Designing a nanobody against an Alphabaculovirus endonuclease

The target was an endonuclease from Alphabaculovirus, possibly a single domain of it: MRHQSLYALYIIKTASRQYYTGISKNISQRFRQHQSGRGAKFLRSKTDLQLVYCSQNILCLGCALRVERRLKKRPISFKLKLIDRLINLEQLISFDCERNLCRK

The starting nanobody, numbered sequentially along its chain, was: QVQLVESGGGLVQAGGSLRLSCAASGFTVEYNTMAWYRQAPGKEREWVAAINPLSGSTKYADSVKGRFTISRDNAKNTVYLQMNSLKPEDTAVYYCYVPLARDYWGQGTQVTVSA

In silico complex, binder last:
């Protein structure tokens, strides 16, 4: 059995200080796609993208989708605290993931 | 935890060279704007050089163009400032900078250029 690929949660900052949240198994590839205009529609017209937060690749798909959804609904101040490491990712998901699907 | 640690400062004669290093942790240098600033005694902190994410394109203040080079080593997550043809007016504390959610600054490294 091959190892399950795990996701990282990430946040991209635009030049106009907008913040985009996403998940990916391969952030370097995904970030390059965003920068080249081949990624998310929201980012295609944006320049000077910065990857201001990236978790370790510790989330199973289910938890990654849940964290992404929860973070997208939060006010910007919450994202800023995560970027500044004032809160951690575990506070968003409570790690009620099934055993051995997510990594700590 | 976001951290920037500068090193490589020191005392050098006018016309000499120094290479500053900024070891970064808590974020990826390649994917973020990085810059050097400096502050001379009694003056405001001023921008010196910047390097853009991915492409690595660079920009310089007019006072250092042709003499200073900003670069990075992505494998080491480190930014450099090569300073050549140093002048007494380059004497300052040099700071590494990254604009994440907040502005993050290193502790600074002293560069002193004697006449």
């Amino acid at each position: 059995m091959r190892h399950q690929s795990l996701y990282a949660l990430y946040i991209i900052k635009t030049a106009s200080r907008q913040y985009y949240t996403g998940i990916s198994k391969n952030i370097s590839q995904r970030f390059r796609q965003h920068q080249s205009g081949r990624g998310a529609k929201f980012l295609r017209s944006k320049t000077d993208l910065q990857l201001v937060y990236c978790s370790q690749n510790i989330l199973c798909l289910g938890c990654a989708l849940r964290v992404e959804r929860r973070l997208k609904k939060r006010p910007i101040s919450f994202k800023l605290k995560l970027i500044d490491r004032l809160i951690n990712l575990e506070q968003l998901i409570s790690f009620d993931c099934e055993r051995n699907l997510c990594r700590k | 935890q976001v951290q920037l640690v500068e090193s490589g400062g020191g005392l050098v004669q006018a016309g000499g060279s120094l290479r500053l290093s900024c070891a970064a942790s808590g974020f990826t240098v390649e994917y973020n704007t990085m810059a050097w600033y400096r502050q001379a005694p009694g003056k405001e902190r001023e921008w010196v050089a910047a390097i853009n994410p991915l492409s690595g394109s660079t920009k310089y203040a007019d006072s250092v163009k042709g003499r200073f080079t900003i670069s990075r080593d992505n494998a080491k997550n480190t930014v450099y400032l090569q300073m050549n043809s140093l002048k007494p007016e380059d004497t300052a504390v040099y700071y590494c900078y990254v604009p994440l959610a907040r502005d993050y600054w290193g502790q600074g490294t002293q560069v002193t250029v004697s006449a």

Every structure and binding outcome described here was computed, and none was measured.

In trial 1, introducing L100D and R102H into the binder's CDR3 compromised its predicted affinity. L100 had rested against target V52, with a backbone hydrogen bond to target K13, while R102 had formed a salt bridge with target D84. The variant could not be placed reliably on the target. A carboxylate suits a valine neighbour poorly and histidine is mostly uncharged, so either swap could have been responsible.

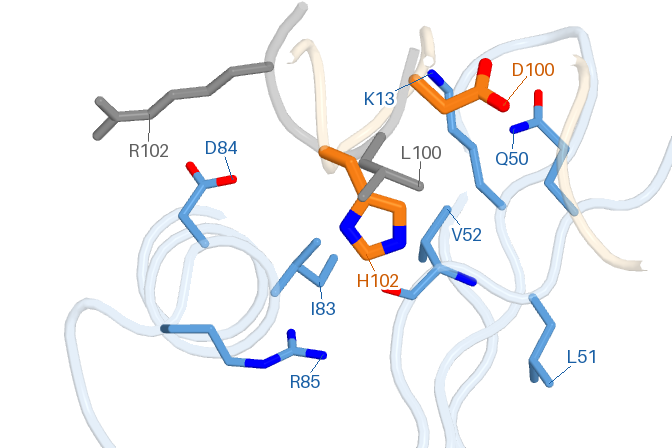
L100D and R102H laid onto the earlier pose near target K13, V52 and D84, with old side chains gray, new ones orange and target residues blue. In every panel, a dashed line is a polar contact in that particular model; the text goes by what most predictions agree on, which may be fewer bonds.

Following L54W and R102I in trial 2, the modelled complex was less stable, and its arrangement was uncertain. L54, in CDR2, had lain against F31, R32 and Q35 on a target helix. Tryptophan may have been too bulky there, while isoleucine at 102 had no polar group to offer target D84.

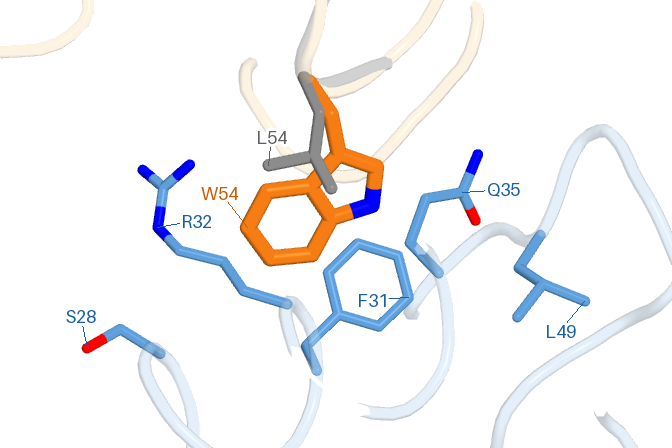
L54W laid onto the earlier pose beside target F31, R32 and Q35.

Between the running best and the Y31S variant of trial 3, the better predicted binder was the running best. Y31, in CDR1, had nestled among target S28, F31 and L51, making a backbone-to-backbone hydrogen bond with L51. Serine could in principle keep that bond, yet no dependable binding geometry emerged, which suggested that the ring itself mattered.

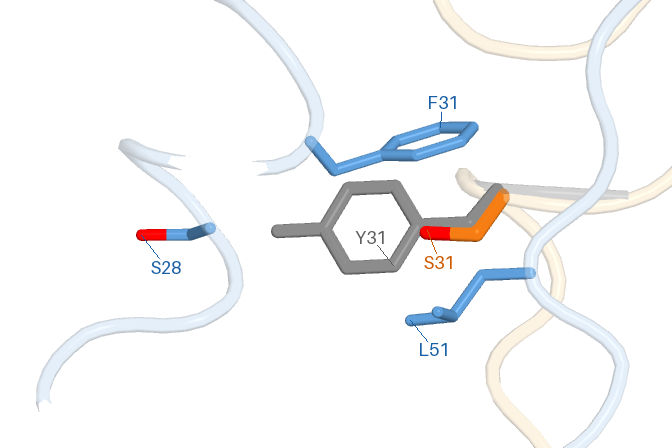
Y31S laid onto the earlier pose beside target S28, F31 and L51.

With T33D and L54M in trial 4, predicted affinity fell relative to the running best. T33, in CDR1, had only grazed target Q50, whereas L54 had sat against the target helix. One swap added a charge at the rim and the other replaced a branched side chain with a more flexible one. No clear complex was obtained, and their effects could not be separated.

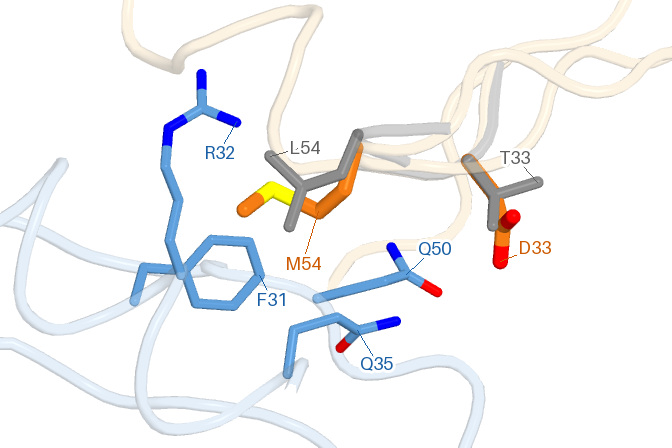
T33D and L54M laid onto the earlier pose near target F31, R32, Q35 and Q50.

Trial 5 tested P99I in CDR3, and computed affinity stayed about level. The proline's backbone had hydrogen-bonded to target K13 and Q50, and isoleucine retained only the bond to Q50. Proline therefore seemed dispensable, although a larger hydrocarbon brought no benefit in these polar surroundings. The starting design remained the running best.

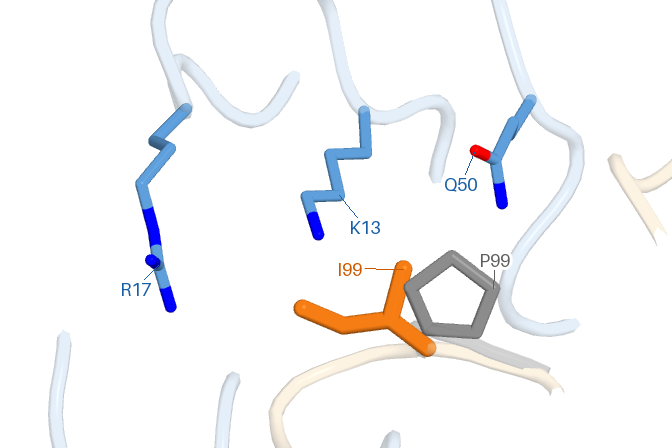
P99I beside target K13, R17 and Q50.

Introduced together in trial 6, Y31F and P99E improved the predicted affinity. The binder's new F31 reproduced the tyrosine's contacts with target S28, F31 and L51, so the hydroxyl appeared unnecessary. E99 kept the backbone bonds to target K13 and Q50 and added salt bridges with target K13 and R17. Matching an acid to these basic strand residues was a plausible source of the gain, though neither swap was tested alone. Both were carried forward.

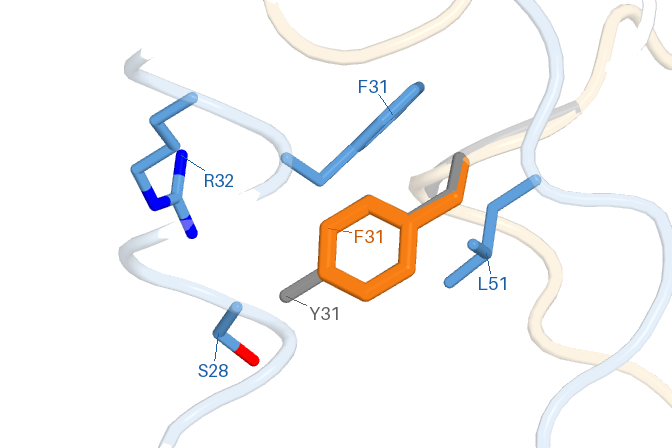
Y31F among target S28, F31, R32 and L51.

After N32L and L100I in trial 7, the complex was predicted to be far less stable and had no well-defined structure. N32, in CDR1, had hydrogen-bonded to target Q50 and to the backbone of target L51, which a leucine side chain cannot do. Isoleucine at 100 remained hydrophobic, but its branch lies closer to the backbone and may have altered the fit against target V52.

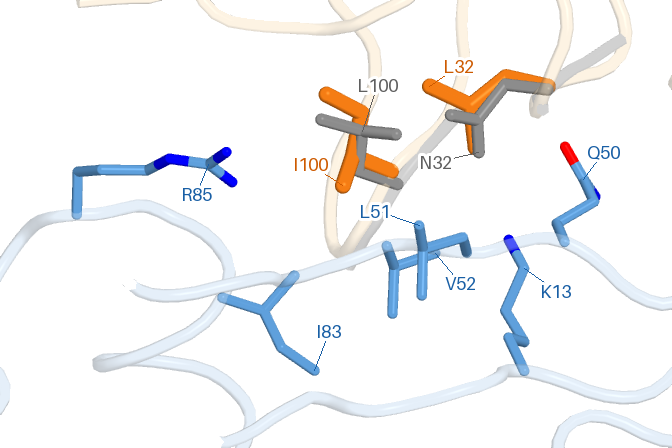
N32L and L100I near target K13, Q50, L51 and V52.

In trial 8, which paired E30D with L54I, the running best was by far the better predicted binder. E30, in CDR1, had formed a salt bridge with target R32, but the shorter aspartate made no lasting contact. I54 still met target F31 and R32 but lost Q35. Both swaps preserved chemical character, so reach and shape probably mattered along this helix.

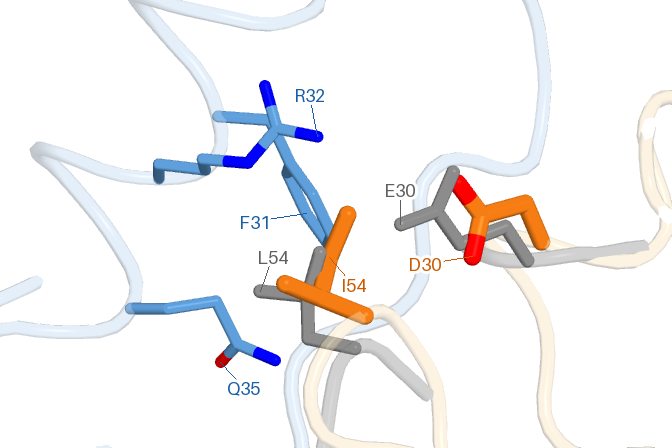
E30D and L54I beside target F31, R32 and Q35.

For the T33H variant of trial 9, predicted affinity dropped below that of the running best. Histidine pressed against target Q50, which threonine had only brushed. The contacts did not explain the decline, but they showed that touching more of the target need not improve a design.

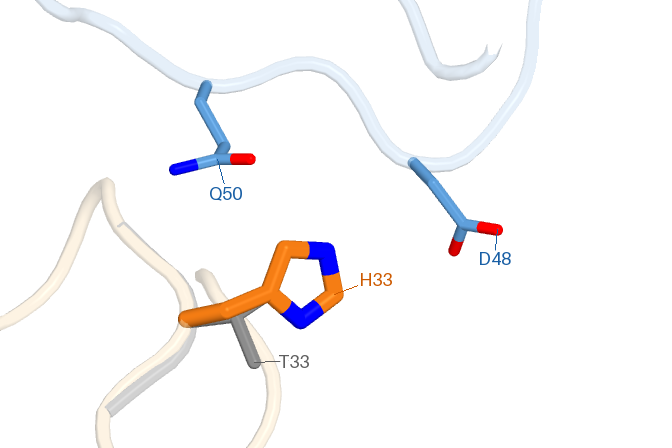
T33H near target D48 and Q50.

Trial 10 made the swap F31S in the binder, and computed affinity went sharply down. The phenyl ring had occupied the site formed by target S28, F31 and L51, and without it the nanobody found no convincing placement. As in trial 3, serine was probably too small and polar for this surface, even with E99 now present.

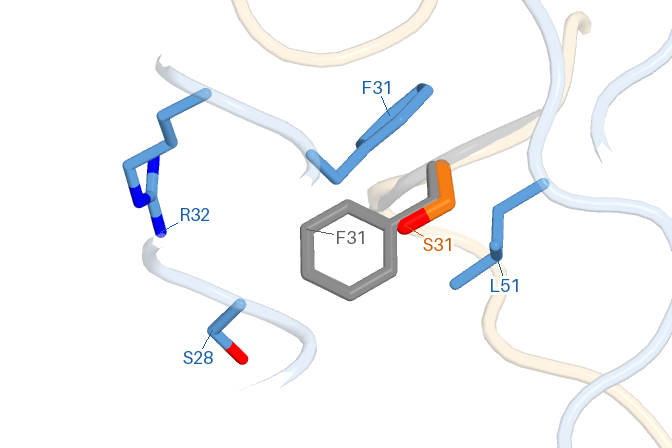
Binder F31S laid onto the earlier pose beside target S28, F31 and L51.

Introducing F31M into the binder in trial 11 severely compromised predicted affinity. Methionine is sizeable and hydrophobic, but it is flexible and lacks the flat face that phenylalanine had presented at target F31 and L51. The binding geometry was again unreliable, suggesting that nonpolar character alone was insufficient.

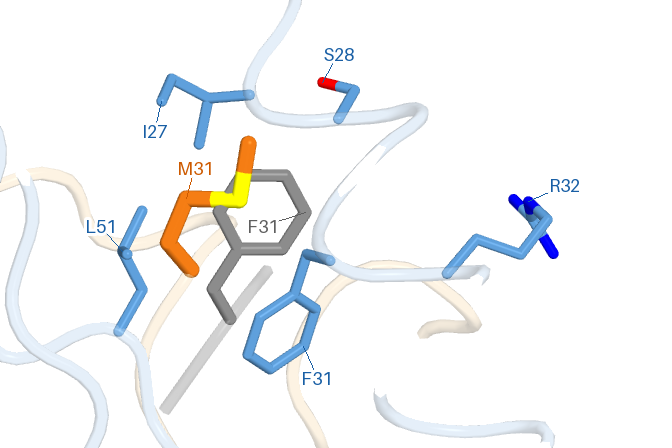
Binder F31M near target I27, S28, F31 and L51.

Following the binder swap F31L in trial 12, the modelled complex was much less stable. Leucine, a compact and branched hydrophobe, gave no trustworthy replacement for the contacts with target S28, F31 and L51. Since only tyrosine and phenylalanine had supported a defined complex, the site appeared to require an aromatic ring.

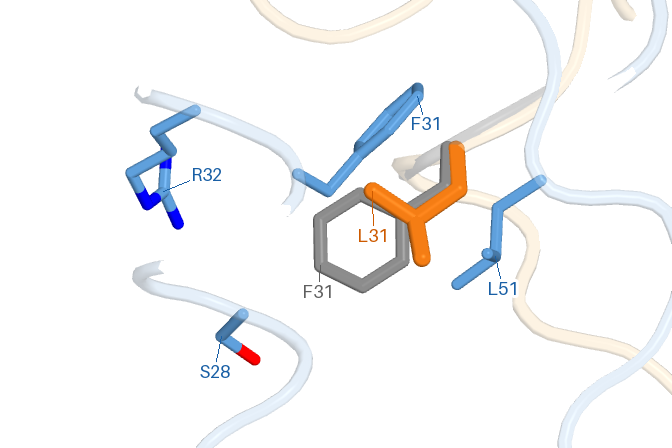
Binder F31L laid onto the earlier pose beside target S28, F31 and L51.

Of the running best and the variant carrying E30Q and L100I in trial 13, the former was predicted to bind far better. Glutamine kept the length of E30 but removed the charge that had paired with target R32, and isoleucine again reshaped the side chain facing target V52. The variant's placement was unresolved. L100I had also featured in trial 7, but with another swap beside it each time, its own cost remained unknown.

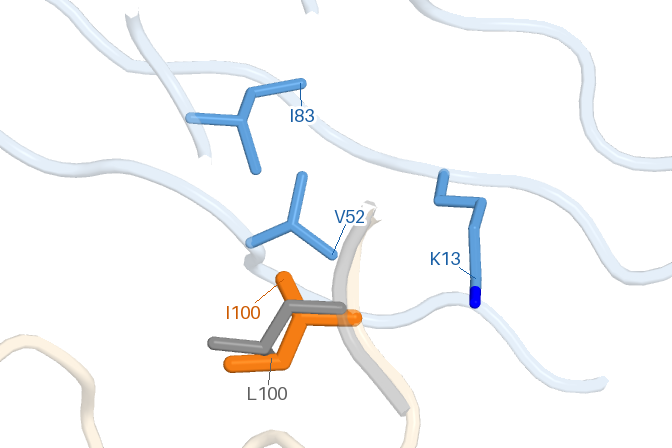
L100I near target K13, V52 and I83.

With P53W and A101L in trial 14, predicted affinity fell steeply. P53, in CDR2, had only skimmed target L49 and Q50, while the methyl group of A101, in CDR3, had fitted against target L80 and I83. No credible complex was found. Leucine may have crowded a close fit, or exchanging a rigid proline for tryptophan may have disturbed CDR2.

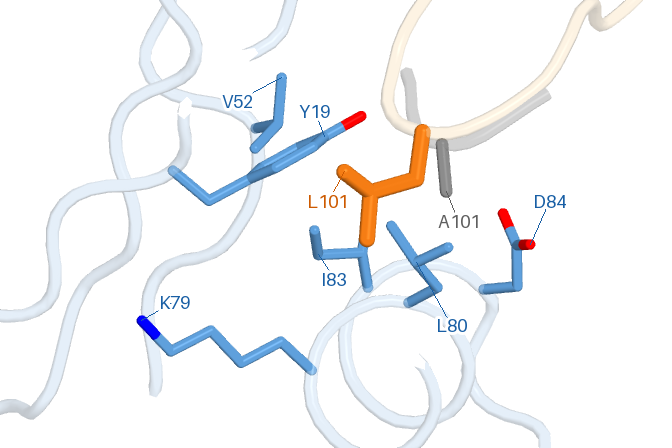
A101L laid onto the earlier pose near target V52, L80, I83 and D84.

Trial 15 tested Y104F in CDR3, and computed affinity went up. The tyrosine had hydrogen-bonded to target D84, whereas phenylalanine simply lay against that residue, and the backbone of binder R102 gained a hydrogen bond to it. Removing the hydroxyl may have let the loop settle more favorably around D84. The variant became the running best.

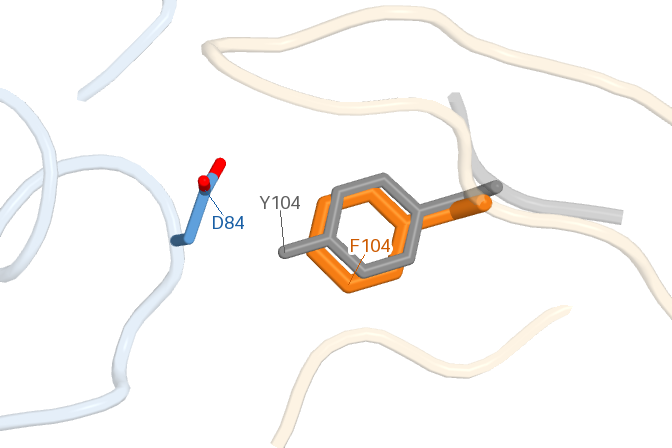
Y104F beside target D84.

Introduced into the binder in trial 16, L100V and F104H greatly weakened the predicted affinity and left the mode of binding unclear. Valine shortened the side chain that had reached target V52, and histidine put a smaller, more polar ring where phenylalanine had met target D84. Either could have loosened the hold of CDR3.

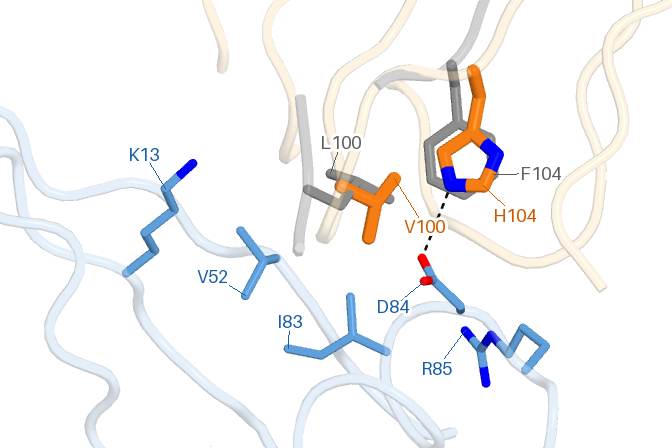
L100V and F104H near target K13, V52, I83 and D84.

Following T33R and R102S in trial 17, the modelled complex was more stable. R33, like the threonine before it, made only glancing contact with target Q50. By this stage R102 lay against target D84 and bonded to it through the backbone, without its original salt bridge. S102 kept the backbone bond and added a side-chain hydrogen bond, as suits a short hydroxyl donor beside a carboxylate. This offered the more visible explanation, but a contribution from R33 could not be excluded. Both swaps were kept.

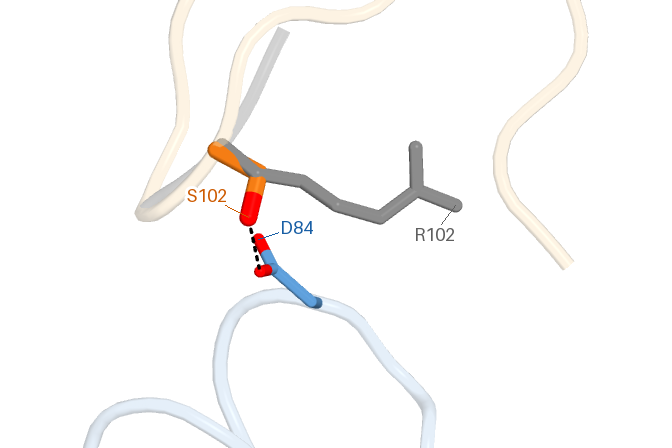
R102S beside target D84.

When A101E and F104H were combined in trial 18, the running best was the better predicted binder by a wide margin. A101 had been in contact with target L80 and I83, and its backbone now also bonded to target D84. Glutamate would bring a large, charged group to this hydrophobic spot next to another acid, while histidine again replaced the phenyl ring against D84. The variant had no reliable placement, and neither swap could be singled out.

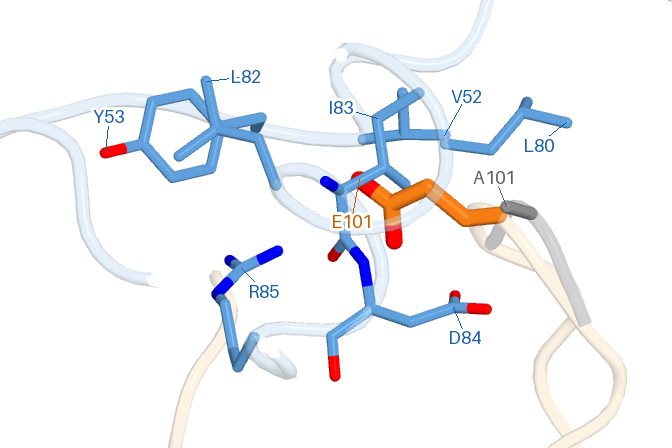
A101E laid onto the earlier pose near target L80, I83 and D84.

For G26Q with P53I in trial 19, predicted affinity fell relative to the running best. G26, in CDR1, had made a backbone hydrogen bond to target R85, which glutamine merely brushed, and I53 lost the proline's light contact with target L49 and Q50. Binder E30 also lost its salt bridge with target R32, and binder F31 lost contact with target S28 and F31. Glycine and proline both shape loops, so replacing them may have displaced neighbours that were themselves unchanged.

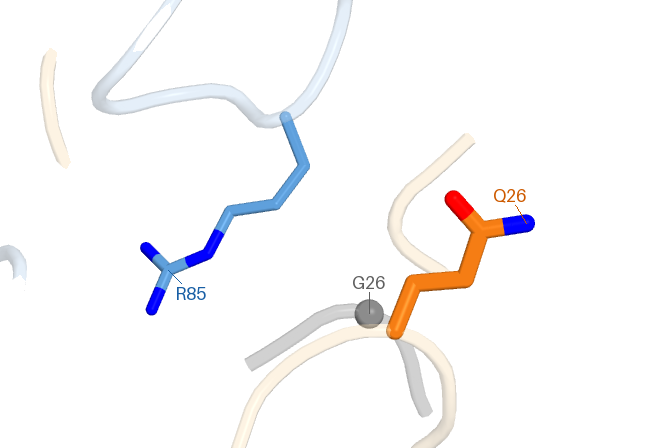
G26Q beside target R85, with the old binder laid onto the new pose.

The best design overall came from trial 17 and carried Y31F, T33R, P99E, R102S and Y104F. It was predicted to bind far better than the starting nanobody, although its modelled interface was only moderately certain.

Its sequence was: QVQLVESGGGLVQAGGSLRLSCAASGFTVEFNRMAWYRQAPGKEREWVAAINPLSGSTKYADSVKGRFTISRDNAKNTVYLQMNSLKPEDTAVYYCYVELASDFWGQGTQVTVSA

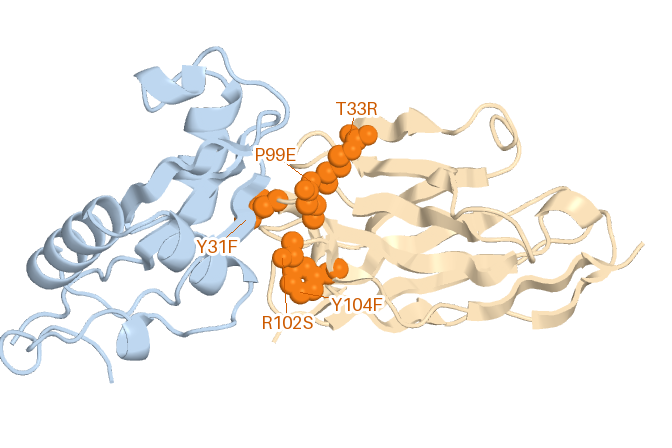
The final complex, with the target pale blue, the binder pale orange and the side chains that differ from the start as orange spheres.

Against this target, the predictions favored an aromatic ring at binder position 31, facing target S28, F31 and L51. This was the best-isolated requirement, since serine, methionine and leucine each fared badly as single swaps. Around it, the favored designs kept a long acid at 30 for target R32, a hydrogen-bonding asparagine at 32 for target Q50 and L51, and leucine at 54 against the target helix.

In CDR3, the predictions favored glutamate at 99 for target K13 and R17, leucine at 100 against target V52, and a small alanine at 101 against target L80 and I83. Target D84 was best served by serine at 102 and phenylalanine at 104, together with backbone hydrogen bonds. Apart from phenylalanine at 104, these preferences rested on paired swaps and were correspondingly less certain.

The predictions argued against removing the ring at 31 or placing histidine at 33. More tentatively, they discouraged acids at the hydrophobic positions 100 and 101, added bulk at 101, and replacement of the loop-shaping G26 and P53. They also cautioned against assuming that similar side chains were interchangeable at 30, 54 and 100, where length and branching appeared to count alongside charge and hydrophobicity.